The target was the C-deglycosylation enzyme beta subunit from Alphaproteobacteria.

Target sequence: MLERNHIQTSGFSNIGPEGNRTGFRVRLRQPNYRGTRVSLLEGIDVTVDGERYPSQENRFLIDGREYGHADLDTLIDVRWPVGTTVDVLIDKPGGLEPGVHLVETVVLYRHPYFPPQFRPVPVPDSRHATIVL

Starting binder sequence: NIIEQLLIFALILKFIYGYSPDTISFTIKSTTDRILEKNPDLSDKEKETIRKEVKKLIRFIKNQ

Modelled complex:
């Protein structure tokens, strides 16, 4: 069984300089044993303290490159391997307040060979994580 | 039938993808709710019967 938590607290941080935060980052380790072609990743939804950030509004840092939600299904040659992370980059003027937040994520997959009615496959996680600065 | 398909789905999630029992439970429940919402031919009673069978399936998967 893979790790029980795929949300990585070490990657939970604000984006932008202090006093001019533009958003925040949530880092996720691949939650399954197979890894995923990124074209089979439908997206990643994030909720922080009950405020929703749907995948369509998010950007994704994968293997050093940034992609929008609409780009994902074109990335047939990009993978998210077992043991590696993806960053979800979320626009929020001012970022998050320093302190502890409840972070909830849903990774949405198109695992192969499932009928369309079983897609997306939602893989959730929930964790308290801290914004330091 | 839908229960049999959901069982196969759960076993693939468990043994092929290695998801935890809690993740599988969430996924199966979420998928069931989505399927039932899209089926206007089922009565509320029929939907509740299916939900009860899915709960039994989830308990079975968790006890493996």
């Amino acid at each position: 069984m893979l790790e029980r938590n795929h949300i990585q607290t070490s990657g939970f941080s604000n984006i932008g300089p202090e006093g001019n935060r533009t958003g925040f980052r949530v880092r996720l380790r691949q939650p399954n044993y197979r890894g995923t072609r990124v074209s089979l990743l439908e997206g990643i939804d994030v909720t922080v303290d009950g405020e929703r950030y749907p995948s369509q509004e998010n950007r994704f840092l994968i293997d050093g490159r940034e992609y929008g939600h609409a780009d994902l299904d074109t990335l047939i040659d990009v993978r998210w391997p077992v043991g590696t992370t993806v960053d979800v980059l979320i626009d929020k003027p001012g970022g998050l307040e320093p302190g502890v937040h409840l972070v909830e994520t849903v990774v949405l997959y198109r695992h192969p060979y499932f009928p369309p009615q079983f897609r997306p496959v939602p893989v959730p996680d929930s964790r308290h994580a801290t914004i330091v600065l | 039938n839908i229960i049999e398909q959901l069982l196969i789905f759960a076993l693939i999630l468990k043994f092929i993808y290695g998801y935890s029992p809690d993740t599988i439970s969430f996924t199966i429940k979420s998928t069931t709710d989505r399927i039932l919402e899209k089926n206007p031919d089922l009565s509320d009673k029929e939907k509740e019967t299916i939900r009860k069978e899915v709960k039994k399936l989830i308990r079975f998967i968790k006890n493996q």

Every structure and every effect on binding described here was computed, not measured.

## Candidate 1

According to the prediction, L13F, Y19D and I35L together made the binder far worse at holding the target. In the starting binder, Leu13 and Ile35 had rested on target Phe114 and Phe118 respectively, while the loop residue Tyr19 hydrogen-bonded to target Asn32 and His111. The candidate could not be placed reliably. Trading that ring for a short acid was a plausible cost, but no swap was isolated.

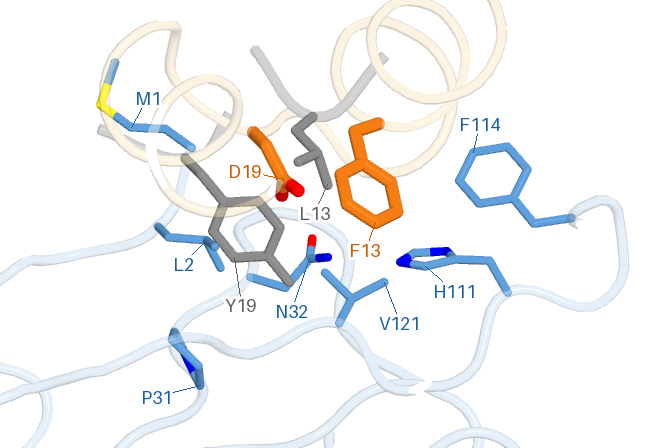
Y19D and L13F near target Pro31, Asn32, His111 and Phe114, with old side chains gray, new ones orange and target residues blue. Dashes in these pictures mark polar contacts in a single prediction; the text counts only contacts that most of the models share.

## Candidate 2

Predicted binding after L13Q, I16V and R34A was on par with that of the starting design. On binder helix 1, Gln13 still met target Phe114, and Val16 still met target Arg34. On helix 2, Ala34 touched target Arg119 but lacked arginine's hydrogen bonds to the target backbone. Binder Thr31 gained a bond to that backbone, perhaps compensating. The swaps were not kept.

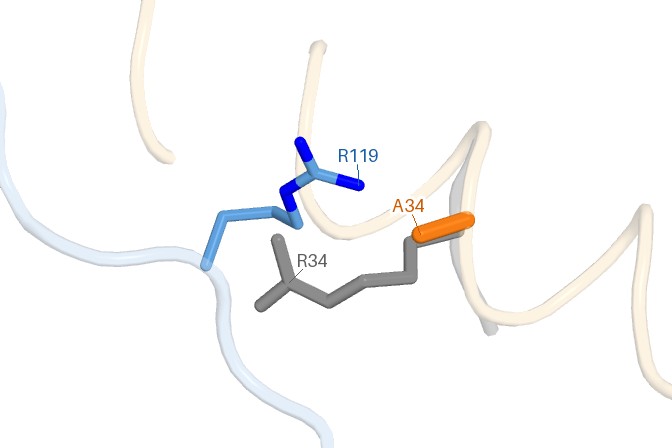
R34A beside target Arg119, with the old binder laid onto the new pose.

## Candidate 3

With T27R, interaction with the target was predicted to be strongly disfavoured. Thr27, on binder helix 2, had lain against target Pro122 and hydrogen-bonded to its backbone. No dependable pose emerged for arginine, whose long, charged side chain probably suited this close, largely nonpolar site poorly.

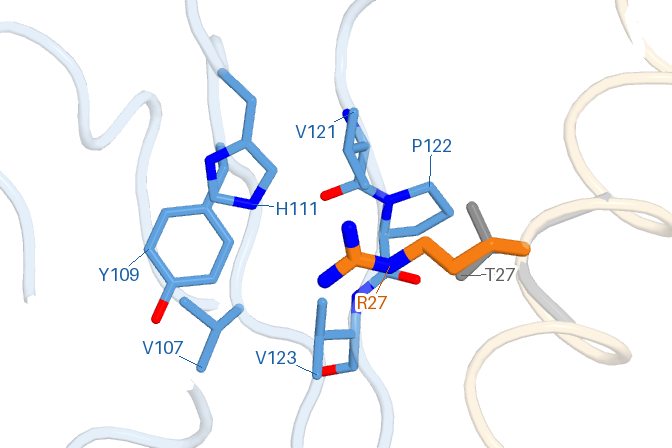
T27R laid onto the earlier design's pose, near target Tyr109, His111, Val121, Pro122 and Val123.

## Candidate 4

The prediction had I12M, Y17M and R34M leaving the binder much less able to hold the target. Binder Ile12 had touched target Phe114, binder Tyr17 had lain against target Asn32, Arg34 and His111, and the binder's own Arg34 had bonded to the target backbone. With both helices altered and the new pose uncertain, the loss could not be assigned to one swap.

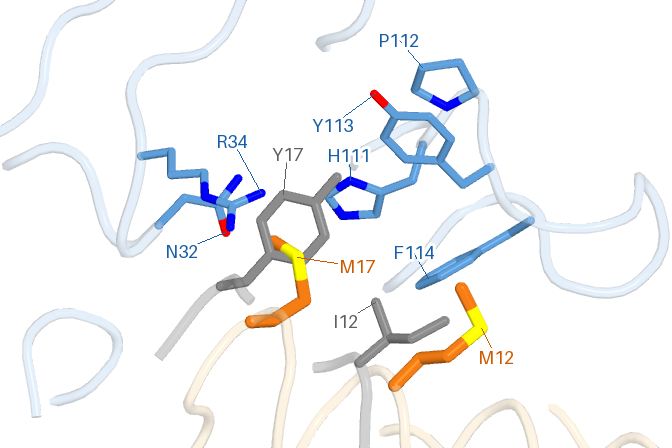
Y17M and I12M with target Asn32, Arg34, His111 and Phe114.

## Candidate 5

Computed binding after Y19F and I35L was worse than that of the starting design. Phenylalanine kept the ring of binder Tyr19 but lacked the hydroxyl for bonding to target Asn32 and His111. Leucine changed the branching at binder position 35, previously against target Gln117 and Phe118. Either could have mattered, and the model gave no trustworthy placement.

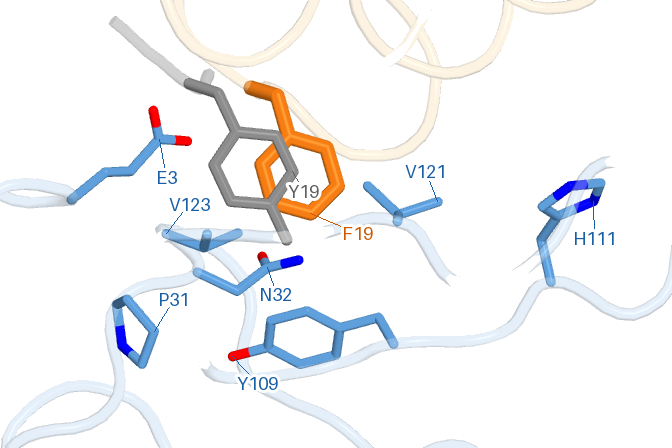
Y19F among target Pro31, Asn32, His111 and Val123.

## Candidate 6

Under Y19L alone, the modelled interaction was disfavoured. Tyr19 in the binder loop had combined packing against target Pro31 and Val123 with hydrogen bonds to target Asn32 and His111. Leucine's position was unresolved, but the result suggested that hydrophobic bulk alone was insufficient at this partly polar site.

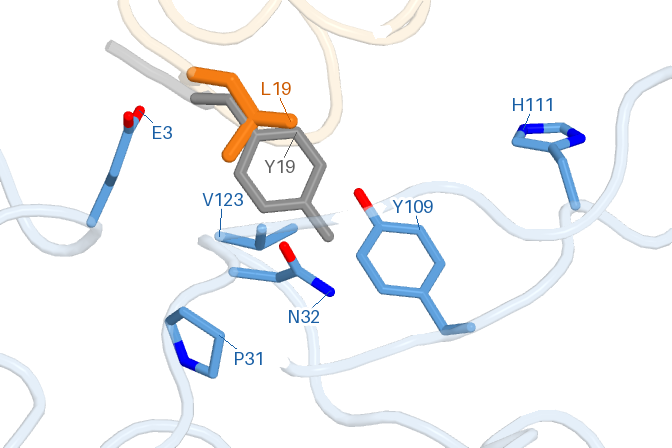
Y19L with target Pro31, Asn32, Tyr109, His111 and Val123.

## Candidate 7

According to the prediction, I16L made the binder better at holding the target. Both isomers, near the end of binder helix 1, leaned on target Arg34, while binder Gln5 lost its hydrogen bond to target Gln117. The contacts did not explain the gain, although leucine generally suits a helix better. This became the best design so far.

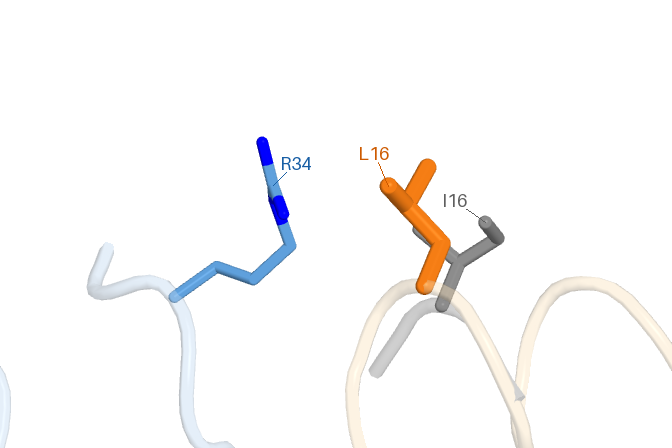
I16L beside target Arg34.

## Candidate 8

Expected binding after I12V, L13F and L16M was far worse than that of the best design so far. Binder Val12 and Phe13 stayed on target Phe114, the new ring also reached target Val121, and binder Met16 stayed on target Arg34. Binder Ser20 and Thr23 gained hydrogen bonds to target Glu3, but binder Ile2 and Arg34 lost contacts with target Phe118. The added contacts may have reflected a shifted, poorer fit.

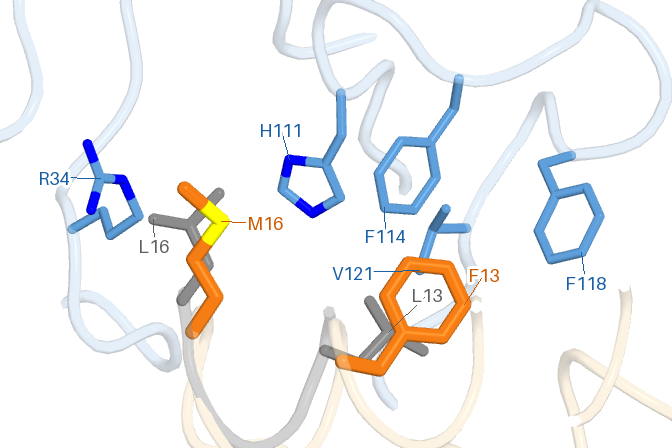
L13F and L16M with target Arg34, Phe114, Phe118 and Val121.

## Candidate 9

With F9W, S30M and I35T, the computed interaction was heavily disfavoured. Phe9 on binder helix 1 had sat among target Phe114, Phe118 and Val121. On binder helix 2, Ser30 had only grazed target Pro122, and Ile35 had met target Gln117 and Phe118. A larger ring might have crowded this hydrophobic patch and threonine might have covered it less well, but no reliable pose was available to tell.

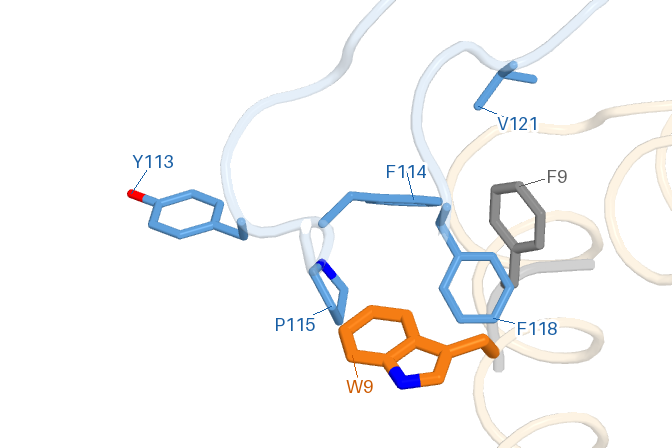
F9W near target Phe114, Pro115, Phe118 and Val121.

## Candidate 10

Y17M alone was predicted to make the binder far worse at holding the target. Tyr17, at the end of binder helix 1, had fitted against target Asn32, Arg34 and His111, its backbone bonded to that of target Tyr33. The candidate found no convincing pose, suggesting that a flexible chain could not replace the broad, rigid ring.

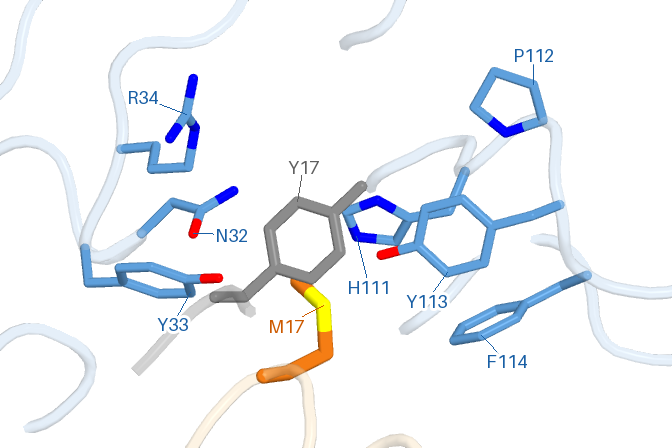
Y17M among target Asn32, Tyr33, Arg34 and His111.

## Candidate 11

Modelled binding after T27M was worse than that of the best design so far. Binder Met27 spread across target Val121, Pro122 and Val123 but gave up threonine's hydrogen bond to the Pro122 backbone. Binder Tyr19 and Thr23 also lost some packing. The extra nonpolar contact apparently did not repay those losses.

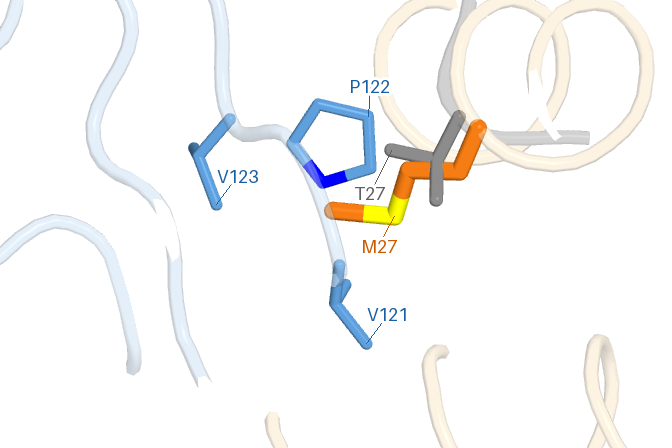
T27M against target Val121, Pro122 and Val123.

## Candidate 12

Under L16V and I35V, the predicted interaction was essentially unaffected. Binder Val16 still reached target Arg34, and binder Val35 still reached target Gln117 and Phe118. Smaller hydrophobic side chains seemed adequate in this pairing, but the I16L design remained the best so far.

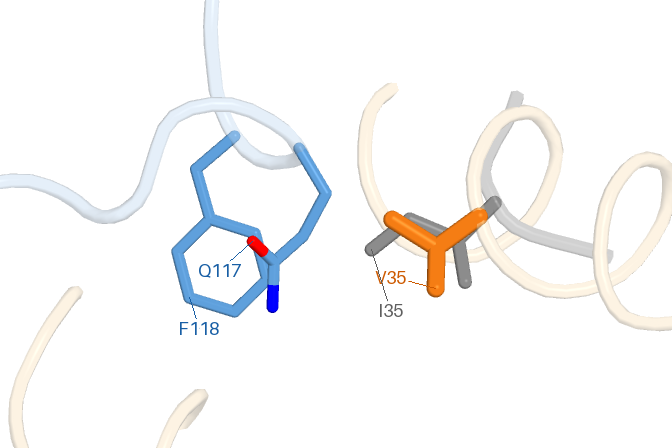
I35V beside target Gln117 and Phe118.

## Candidate 13

According to the prediction, L16I, F26K and T27M together improved the binder's hold on the target. On binder helix 2, Phe26 had covered target Pro122 and Pro124. Lysine kept the Pro124 contact and added a salt bridge to target Asp125, while binder Met27 lay on target Val123.

Helix 1 also rearranged its contacts: the backbones of binder Phe15 and Ile16 bonded to target Arg34, and binder Tyr17 left that residue and bonded to the backbone of target Pro112. The charge pair was chemically sensible, but F26K was never tested alone, so the gain belonged to the set. All three swaps were carried forward.

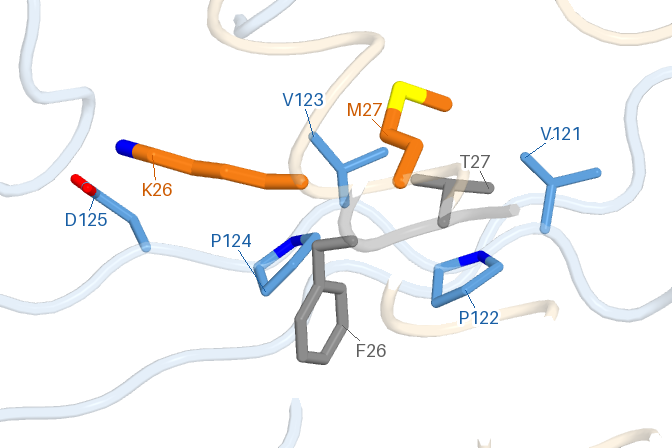
F26K and T27M along target Val121, Pro122, Val123, Pro124 and Asp125.

## Candidate 14

Predicted binding after Y17S and K26W fell far below that of the best design so far. Binder Tyr17 had nestled against target His111, Pro112 and Phe114, whereas serine only brushed target Tyr33. Binder Trp26 covered target Val106, Pro122 and Pro124 but could not form the salt bridge. Backbone bonds to target Tyr33 and Arg34 also disappeared. The loss was consistent with Y17M, though either swap could have contributed.

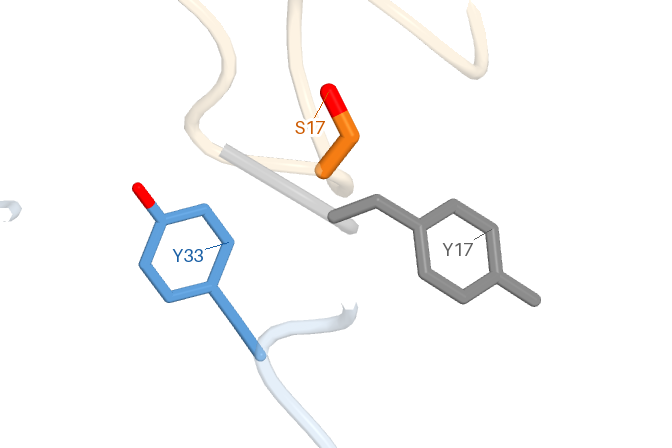
Y17S near target Tyr33, with the old binder laid onto the new pose.

## Candidate 15

With M27T and T31M, interaction with the target was predicted to be favoured. Restoring binder Thr27 recovered the hydrogen bond to the backbone of target Pro122. One turn along helix 2, binder Thr31 had touched only target Phe118, while methionine reached target Phe114, Phe118 and Pro122. Binder Ile16 and Tyr17 also engaged target Tyr113, although some contacts earlier in helix 1 were lost. A small polar residue beside a long hydrophobic one appeared to suit this stretch, and the pair was carried forward.

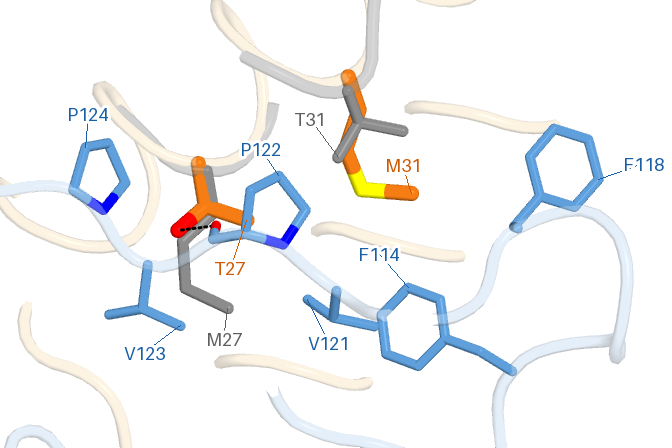
M27T and T31M with target Phe114, Phe118, Pro122 and Val123.

## Candidate 16

In the prediction, R34E made the binder worse at holding the target. Arg34 on binder helix 2 had bonded to the backbone of target Phe118 and Pro120 and rested on target Pro122. Glutamate made no lasting contact. Since alanine had been tolerated in candidate 2, alongside other swaps, a negative charge near backbone carbonyls may have mattered beyond the lost bonds.

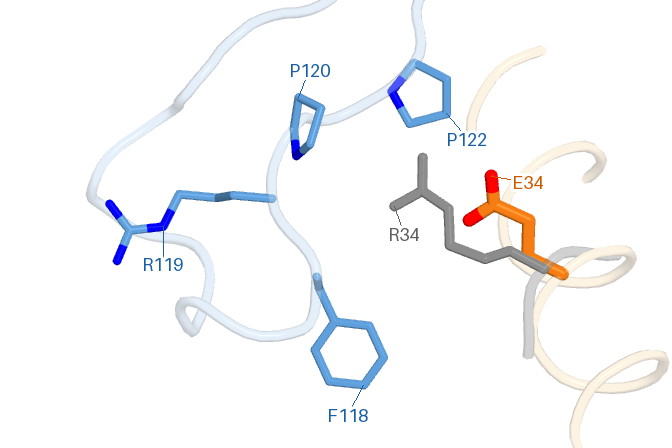
R34E near target Phe118, Arg119, Pro120 and Pro122.

## Candidate 17

Computed binding after L13E was far worse than that of the best design so far. Binder Leu13 had lain against target Phe114, whereas glutamate hydrogen-bonded to target Tyr109 and His111. The start of binder helix 1 regained contacts, but others with target Tyr113 and Pro115 were lost. Neutral glutamine had been tolerated in candidate 2, so the cost of burying a charge was a likely explanation.

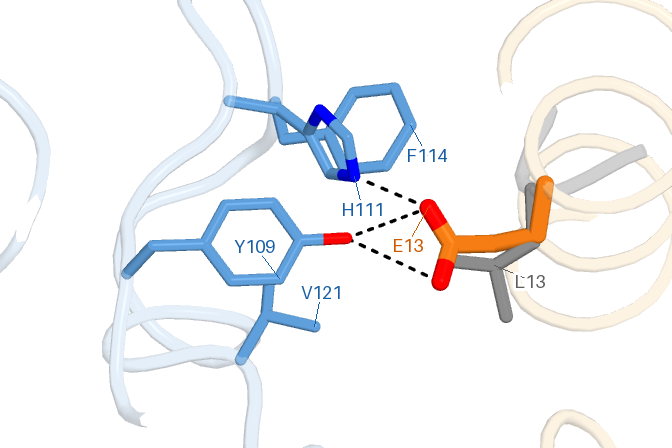
L13E among target Tyr109, His111, Phe114 and Val121.

## Candidate 18

Under Q5L, the modelled interaction was about unchanged. Early in binder helix 1, leucine touched target Phe118 as glutamine had, while binder Met31 lost its contact with that ring. Extra hydrophobicity here brought no evident benefit, and the swap was not kept.

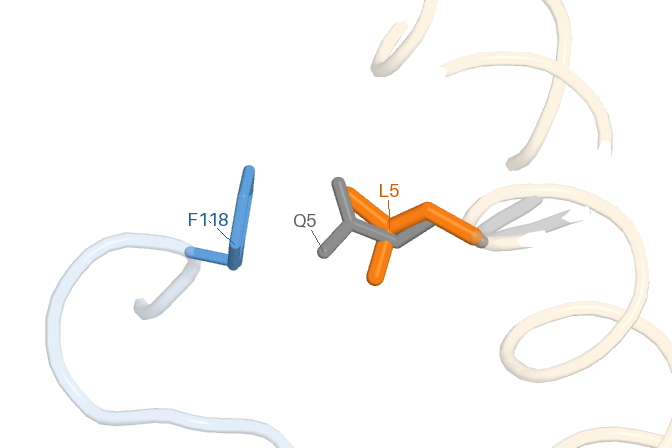
Q5L beside target Phe118.

## The final design

Candidate 15 was the best overall: NIIEQLLIFALILKFIYGYSPDTISKTIKSMTDRILEKNPDLSDKEKETIRKEVKKLIRFIKNQ

Its predicted binding was far better than that of the starting design, and its interface was modelled with confidence. Binder positions 16 and 27 had returned to their original residues, leaving F26K and T31M as the only net swaps.

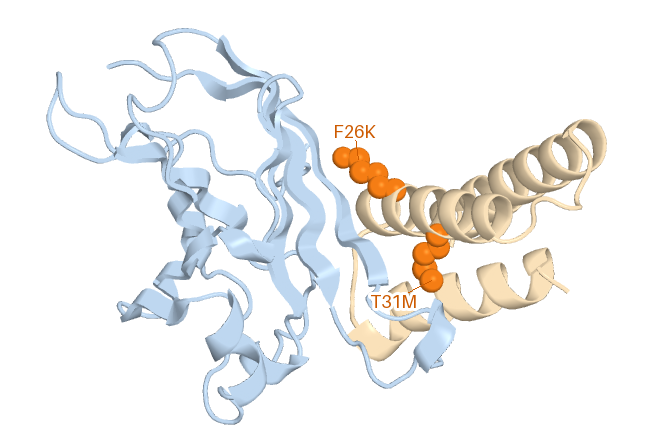
The whole final complex, with the target pale blue, the binder pale orange and the side chains changed by F26K and T31M as orange spheres.

## What this target wants from a binder

The predictions favoured hydrophobic cover over target Phe114 and Phe118, supplied by binder Phe9, Ile12, Leu13, Met31 and Ile35. They also favoured tyrosines at binder positions 17 and 19, combining ring packing with hydrogen bonds around target Asn32, His111 and Tyr113. Every candidate that replaced either tyrosine fared worse.

Along binder helix 2, the preferred combination was Lys26 facing target Asp125, a small hydrogen-bonding Thr27 at the backbone of target Pro122, a long nonpolar Met31, and Arg34 donating hydrogen bonds to the target backbone. Binder positions 5, 16 and 35 were more forgiving, accepting some aliphatic replacements.

The predictions argued against glutamate at binder positions 13 and 34 and arginine at 27, where methionine also lost ground when introduced alone. Larger aromatics at binder positions 9, 13 and 26 appeared only in losing combinations, so the evidence against them was less direct. New contacts often failed to improve predicted binding when they displaced existing packing or hydrogen bonds.